User: What surface does this minibinder cover on its target, a lipocalin-like domain-containing protein from Aureispira?

Target: MQKTFNVSMLVWGMILLLGVQQSFAQDKEDKKAAKTIAKVGKWECKKLQKDGREINLKAIAGIVTMDFSVRKEKVTKKVTDAKGVEKKKKVMEVTNVFKMEMGGNDRIFNYHIKNDSIQFVGLNGWNDYRIVRIEKDEIVLEHSLDNSLFRWTMIPSPKEKKKK

Starting binder: MSESTERAIRKLKELMSKGEDPEAANSIFFHGFGDVDNKQLRKNVKNFLRVVVKNEPEFKKEYRGEIEEIFRLLDEEEDD

Computed backbone of the complex, before any changes:
């Protein structure tokens, strides 16, 4: 028993160390993914699949976009100083957001990139869109919905039209 | 949810059942825009139908009556 415990503690110690190293690497990859997504900003879906079968995106949802940006707001917060006195202070809050357009409708979500996923609180709770692939010219997102796996192939949205 | 909105949603689901992929259309619409208050849901359904009408002219022709009835229900003044 005692030797078995000692070996188990060493194995668990090595597992924890490997987990910490993988966590730092994953955080780095998540930051890289976030920069790539935000640099493009607005992405447009070119293909939608359900359980591996391409479906008619245009007929079902029309133009689908995800526009990643930041929201900056001045908000009033209660701040307690070193003497315990509460004060109201205006601060600038910066929030990562994306605007999803679909079916002639749009909504804005607060999001973050973690564990190779775009995570946000949305309809019916927590949402986790896994980033299957990411490159400067294409991102593939995947999520489960109603017992089906949906895969969205997104490309940078066409550039803004210049008007005189 | 008001009675006219419930009727419009029921008719929308019947209409989706006539399309190529009714489960996908239903899942995607209600995932994205279904969990909202009554006023916003009525607006979202109208916007979605405008997309369908624009993108699927043969579907529009075949189901014109059903589409118009959904718009009629959604254009009624809501109960307080």
């Amino acid at each position: 028993m005692q030797k078995t415990f000692n070996v188990s503690m060493l194995v668990w110690g090595m597992i924890l160390l490997l987990g910490v190293q993988q966590s730092f690497a994953q955080d780095k990859e998540d930051k890289k993914a976030a920069k790539t997504i935000a640099k493009v900003g607005k992405w447009e879906c070119k293909k939608l699949q359900k359980d591996g079968r391409e479906i008619n995106l245009k007929a079902i949802a029309g133009i689908v976009t995800m526009d990643f940006s930041v929201r900056k707001e001045k908000v009033t917060k209660k701040v307690t100083d070193a003497k315990g006195v509460e004060k109201k202070k205006k601060v600038m809050e910066v929030t990562n957001v994306f605007k999803m357009e679909m079916g002639g409708n749009d909504r804005i979500f607060n999001y973050h990139i973690k564990n190779d996923s775009i995570q946000f609180v949305g309809l019916n709770g927590w949402n986790d869109y896994r980033i299957v692939r990411i490159e400067k010219d294409e991102i593939v997102l995947e999520h489960s919905l109603d017992n089906s796996l949906f895969r969205w192939t997104m490309i940078p949205s066409p550039k803004e039209k210049k008007k005189k | 949810m008001s009675e006219s909105t419930e009727r419009a949603i029921r008719k929308l689901k019947e209409l989706m059942s006539k399309g190529e992929d009714p489960e996908a259309a239903n899942s995607i619409f209600f995932h994205g825009f279904g969990d909202v208050d009554n006023k916003q849901l009525r607006k979202n359904v109208k916007n979605f139908l405008r997309v369908v009408v624009k993108n699927e002219p043969e579907f529009k022709k075949e189901y014109r009556g059903e589409i118009e009835e959904i718009f009629r229900l959604l254009d009624e003044e809501e109960d307080d």

Model: Binder helix 2 lies across target strands bearing Met102, Phe150 and Trp152. Helix 3 follows the target's Gly103 to Asn105 and reaches its short helix around Ile60. All structures and binding effects here are computed, not measured. Each candidate mutates the reference, the best binder so far.

User: Loop residue Asp35 grazes target Arg107, Leu123 and Asn124. Is the Asp35Leu variant predicted to hold on as well as before?

Model: No, less well. Leucine packs against Leu123 and Asn124, but binder Asn55 loses its hydrogen bond to target Lys58. Losing a negative charge near Arg107 may also cost something.

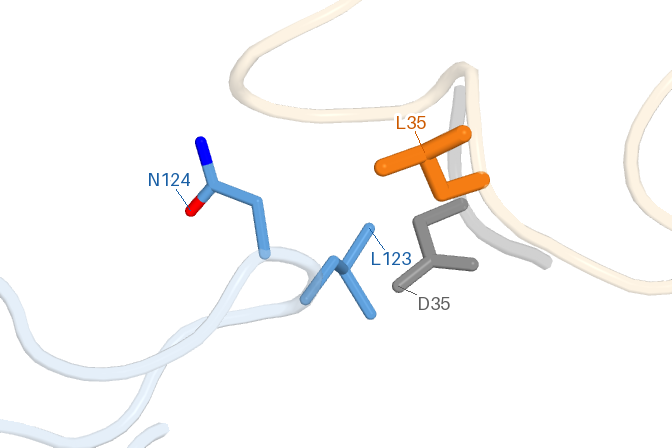
Asp35Leu beside target Leu123 and Asn124, with the old side chain gray, the new one orange and target residues blue. The close-ups each come from a single predicted structure, whose polar contacts are dashed; the text goes by what most predictions agree on, which may be fewer bonds.

User: Ile28 rests against target Met102, Phe150 and Trp152, and Val51 against Gly103. Is Ile28Phe+Val51Lys predicted to strengthen or weaken binding?

Model: To weaken it greatly, leaving no reliable binding arrangement. The ring may crowd the hydrophobic patch, or lysine may bury a charge; the pair can't separate these possibilities.

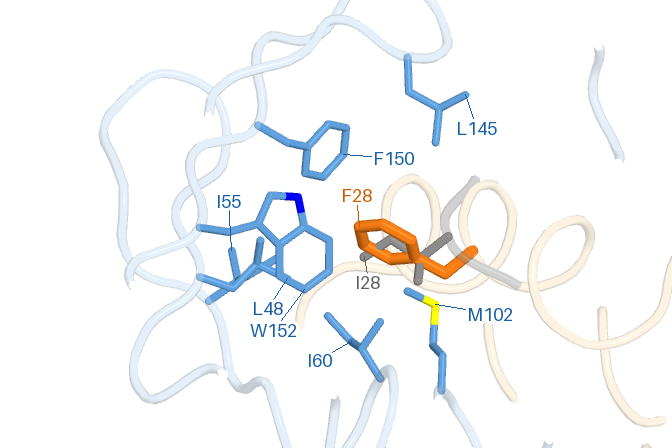
Ile28Phe with target Met102, Phe150 and Trp152.

User: Phe33 lies against target Met102 and Asn105 to Arg107, while Asn55 hydrogen-bonds to the Lys58 backbone. Is Phe33Ala+Asn55Glu neutral for binding?

Model: No, it's predicted to be detrimental. Alanine makes no lasting contact and glutamate only brushes Lys58. Losing either the ring's broad surface or the hydrogen bond could be responsible.

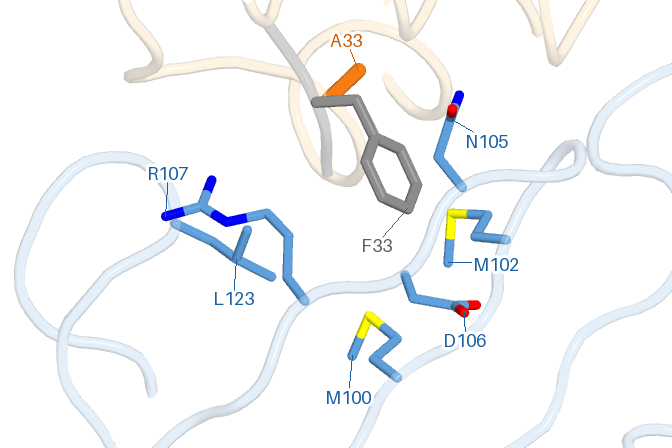
Phe33Ala with target Met102, Asn105, Asp106 and Arg107.

User: Ala25 touches target Ile60; Ser27 touches Leu145 and hydrogen-bonds to Asp146. Any binding penalty from Ala25Val+Ser27Trp?

Model: Yes, a predicted penalty. Tryptophan reaches target Met102, His143, Leu145 and Trp152, but the hydrogen bond goes, valine hardly meets Ile60, and binder Ile28 leaves Phe150 and Trp152. The added bulk probably displaces helix 2.

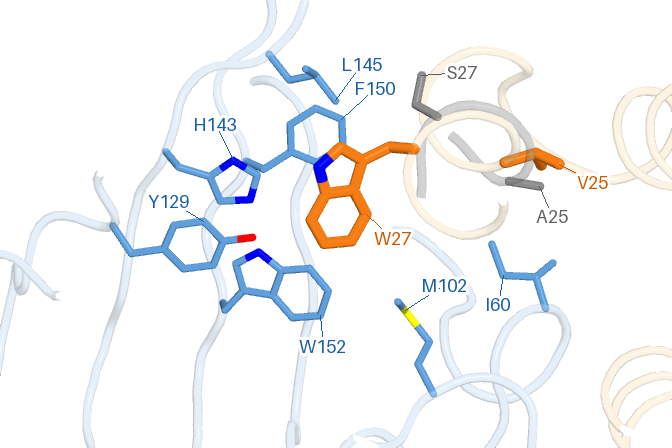
Ser27Trp and Ala25Val with target Ile60, His143, Leu145 and Trp152.

User: Glu14, in helix 1, has no stable target contact. Does the Glu14Ala variant hold on as well?

Model: Yes, about as well in the prediction. Alanine makes no contact either, so this position seems to lie outside the interface.

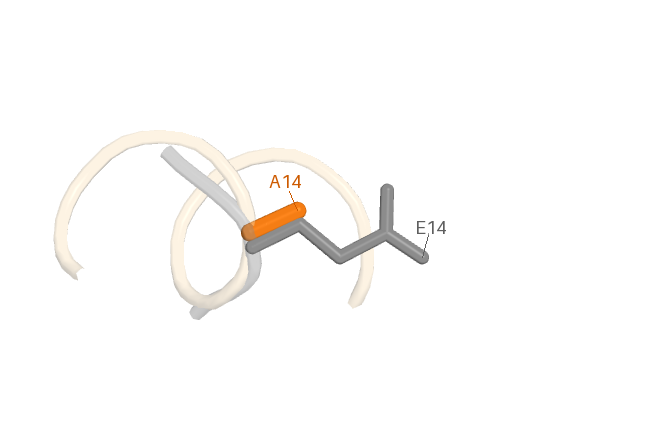
Glu14Ala, with no target residue close enough to draw.

User: Ser27 bonds to target Asp146, and Phe29 skims Asn105. Does Ser27Pro+Phe29Leu strengthen or weaken binding?

Model: It's predicted to weaken it sharply, and the binder finds no convincing placement. Proline lacks serine's hydroxyl and can distort a helix, though losing Phe29 might also unsettle the fold.

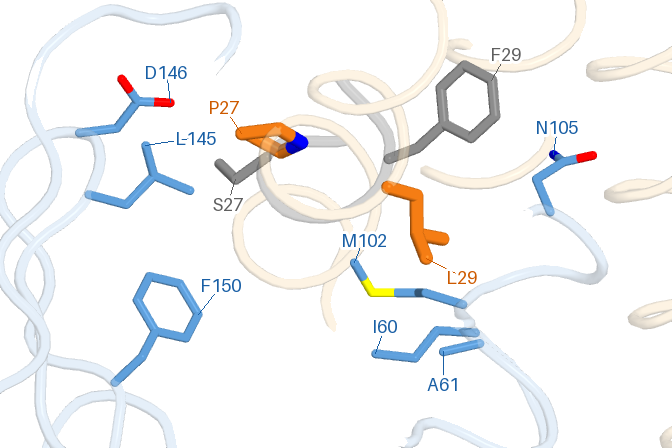
Ser27Pro and Phe29Leu with target Asn105, Leu145 and Asp146.

User: Val45 has no steady target contact, and loop residue Glu56 leans on target Ala59. Is Val45Ala+Glu56Arg a neutral change?

Model: No, it's predicted to be beneficial, and it becomes the reference. Ala45 stays clear of the target, Arg56 still meets Ala59, and binder Gly32 gains a backbone hydrogen bond to target Arg107. The helices may settle differently, but neither mutation can take sole credit.

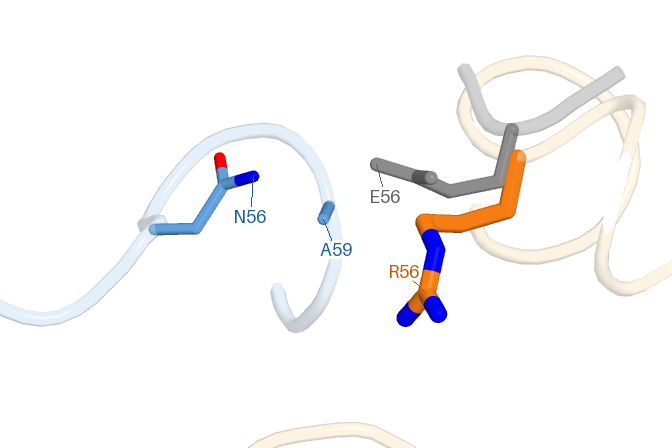
Glu56Arg near target Asn56 and Ala59.

User: Ala25 sits against target Ile60, while Asn47 touches Gly104 and hydrogen-bonds to Asn105. Any penalty from Ala25Glu+Asn47Gly?

Model: Yes, a large predicted one, with no dependable model of the complex. Glutamate would put charge against a hydrocarbon side chain, while glycine removes a bonding amide and may loosen helix 3. Either could matter.

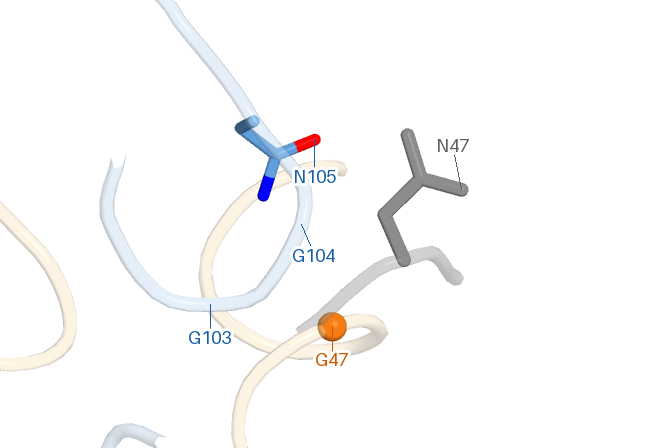
Asn47Gly beside target Gly103, Gly104 and Asn105.

User: Asn44 packs against target Asn105 and makes a backbone hydrogen bond with it. Does the Asn44Leu variant keep its hold?

Model: Yes, about equally in the prediction, so Asn44 stays. Leucine preserves both interactions, presumably because a backbone bond doesn't need asparagine's side chain.

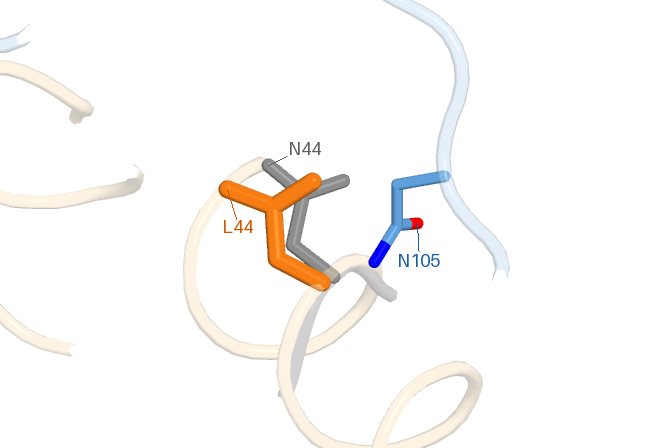
Asn44Leu against target Asn105.

User: Binder Arg56 rests on target Ala59. Is Arg56Gln predicted to strengthen or weaken binding?

Model: To strengthen it, giving a new reference. Glutamine keeps the packing and adds a hydrogen bond to the Ala59 backbone, while binder Asp21 gains one to the backbone of target Asn56. A neutral amide of this length apparently suits the short target helix.

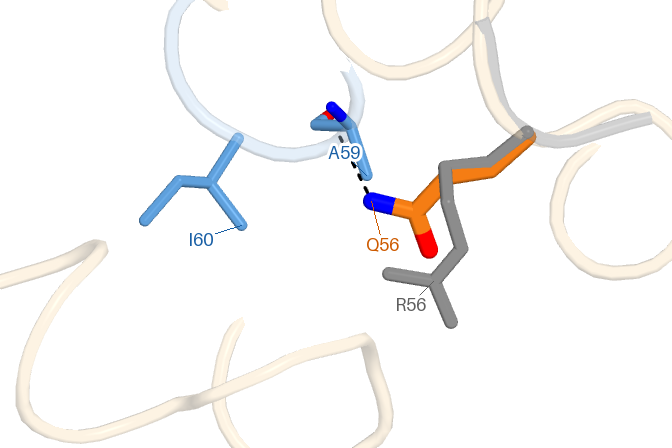
Arg56Gln with target Ala59 and Ile60.

User: Lys43 only grazes target Asn105. Is Lys43Leu neutral for binding?

Model: Yes, it's predicted to be neutral, and isn't kept. Leucine is just as marginal a contact, so charge here probably matters little.

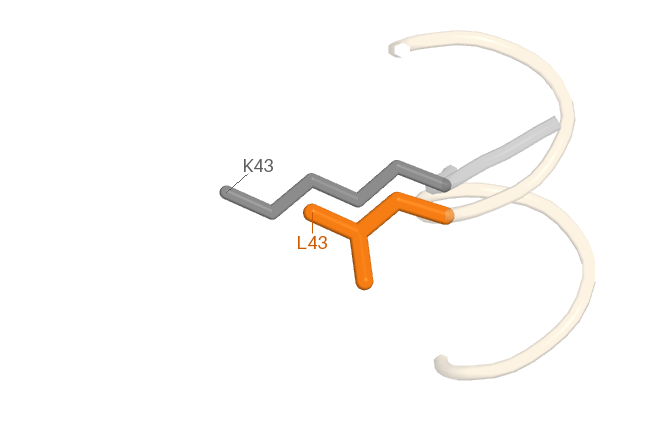
Lys43Leu, with no target residue near enough to show.

User: Asn55 and Gln56 hydrogen-bond to the backbone of target Lys58 and Ala59, respectively. Any penalty from Asn55Glu+Gln56Asn?

Model: Yes, the prediction shows one. The new Asn56 keeps its bond, but Glu55 merely packs against Lys58, and binder Asp21 loses its hold on target Asn56 and Ile60. Glutamate can't donate a hydrogen bond as asparagine does. That fits both candidates containing Asn55Glu, although neither isolates it.

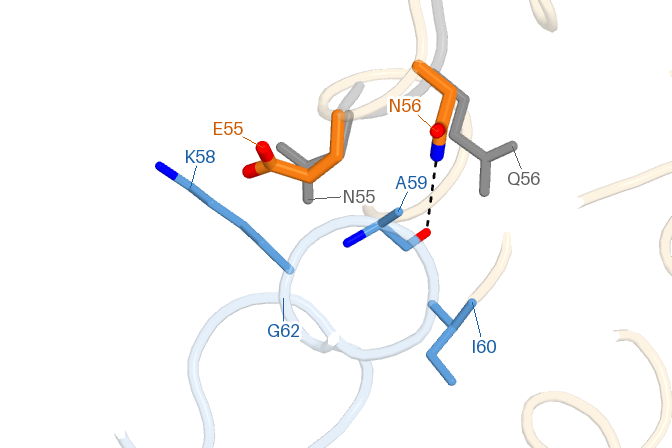
Asn55Glu and Gln56Asn with target Lys58, Ala59 and Ile60.

User: Gly32 makes a backbone hydrogen bond to target Arg107, and Val36 brushes Arg107 and Leu123. Does the Gly32Val+Val36Ile variant hold on as well?

Model: Yes, and it's predicted to hold better, so both are carried forward. Val32 keeps the bond and nestles against target Met100, Met102 and Phe109, while Ile36 packs against Arg107. Filling hydrophobic space that glycine leaves empty is a plausible reason, though isoleucine may contribute.

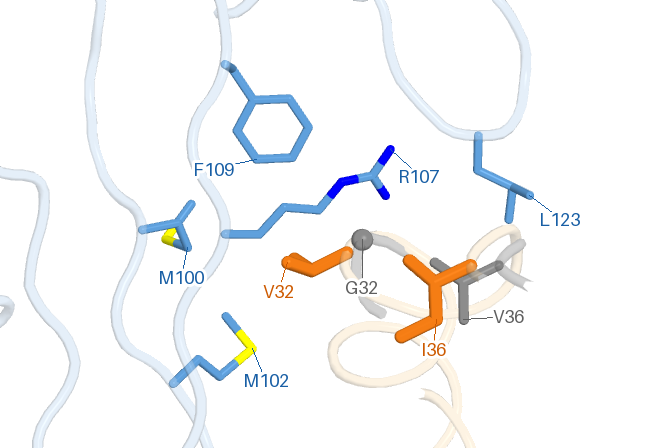
Gly32Val and Val36Ile with target Met100, Met102, Arg107 and Phe109.

User: Glu20 touches target Ala59. Does Glu20Tyr strengthen or weaken binding?

Model: It's predicted to weaken it substantially. Tyrosine still touches Ala59, so the contacts don't explain the drop. An acid may simply suit this lysine- and arginine-bearing edge of the target better.

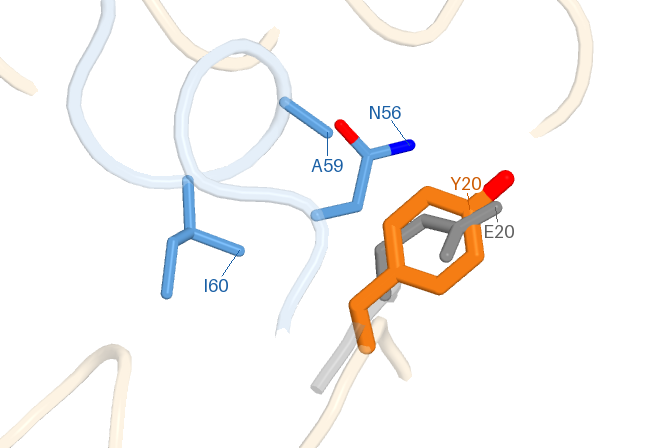
Glu20Tyr near target Asn56, Ala59 and Ile60.

User: Ala24 packs against target Ile55, and Val51 against Ala61 and Gly103. Is Ala24Ser+Val51Ile neutral?

Model: No, it's predicted to be detrimental. Serine only skims the target, Ile51 trades Ala61 for Gly104, and binder Asp21 loses its bond to target Asn56. Added polarity at 24 or bulk at 51 may spoil a close fit.

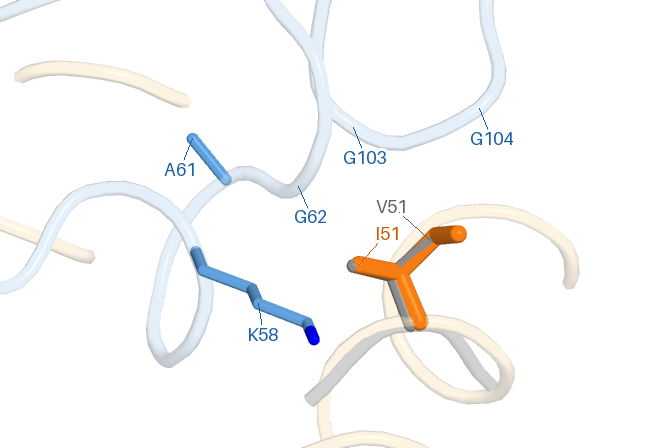
Val51Ile with target Ala61, Gly103 and Gly104.

User: Val32 contacts target Met100, Met102 and Phe109 and bonds to Arg107 through its backbone. Any penalty from Val32Pro?

Model: Yes, a predicted penalty. Proline retains only Met102, and binder Ile28 slips off target Phe150 and Trp152. Its rigid ring probably disturbs the helix, costing both packing and the backbone bond.

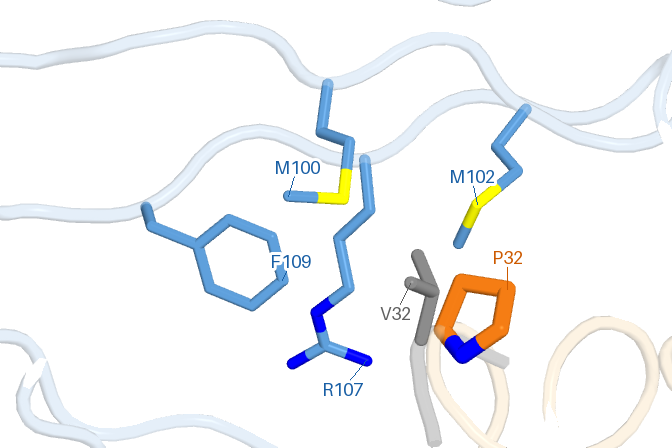
Val32Pro with target Met100, Met102, Arg107 and Phe109.

User: Pro22, early in helix 2, makes no lasting target contact. Does the Pro22Ala variant hold on as well?

Model: Yes, better still in the prediction, making it the reference. Alanine scarcely reaches target Ile60, so the gain is probably indirect. A less constrained helix start may let binder Glu20 form its new salt bridge with target Arg53, although binder Glu23 loses one with Lys50.

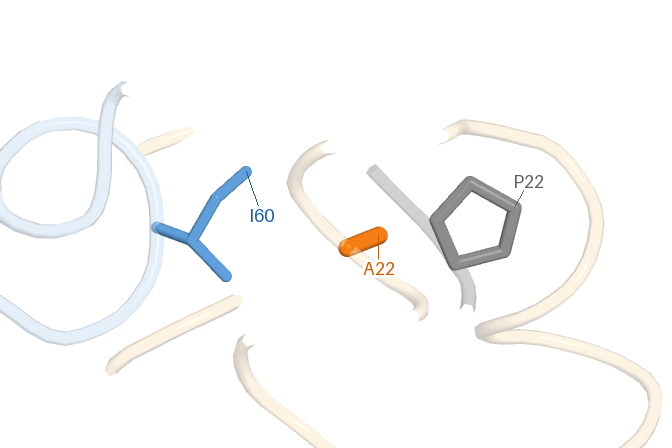
Pro22Ala near target Ile60.

User: Ala25 lies against target Ile60. Is Ala25Asp predicted to strengthen or weaken binding?

Model: To weaken it greatly. Aspartate still meets Ile60, and binder Asp21 replaces Glu20 in the salt bridge to target Arg53. Burying charge against isoleucine is the likely cost. The earlier candidates with valine or glutamate here also fare worse, though each has a second mutation.

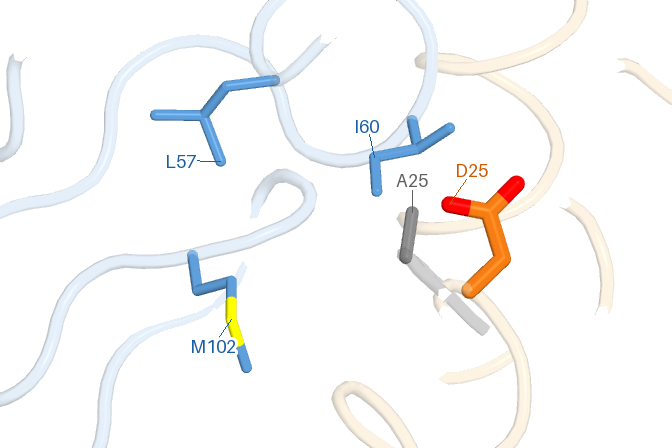
Ala25Asp with target Leu57, Ile60 and Met102.

User: Which design comes out best, and what does this target want?

Model: The best carries Pro22Ala+Gly32Val+Val36Ile+Val45Ala+Glu56Gln, with a confidently modelled interface and far better predicted binding than the start.

Its sequence: MSESTERAIRKLKELMSKGEDAEAANSIFFHVFGDIDNKQLRKNAKNFLRVVVKNQPEFKKEYRGEIEEIFRLLDEEEDD

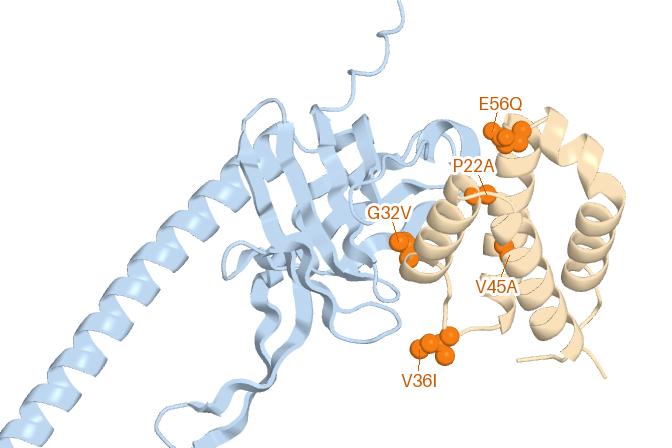
The final complex, with the target pale blue, the binder pale orange and side chains that differ from the start as orange spheres.

The predictions favor a hydrophobic center on helix 2: Ile28 against target Leu48, Met102, Phe150 and Trp152, Val32 against Met100 and Phe109, and Phe33 across Met102 and Asn105 to Arg107. They favor small nonpolar residues at binder 24 and 25, facing target Ile55 and Ile60, and alanine over proline at 22.

Around that center, the favored design uses polar groups. Binder Glu20 pairs with target Arg53, Asp21 bonds to the Asn56 backbone, and His31 to Tyr129. Along helix 3 and the following loop, Asn47 bonds to target Asn105, Val51 fits against Ala61 and Gly103, and the amides of Asn55 and Gln56 engage the backbone of the short target helix. Binder positions 14, 43 and 44 tolerate the substitutions tried.

The predictions disfavor charge at binder 25, tyrosine at 20, proline at 32 and leucine at 35. Extra bulk at 27, 28 or 51, proline at 27 and glutamate at 55 also look unfavorable, though that evidence comes only from paired mutations.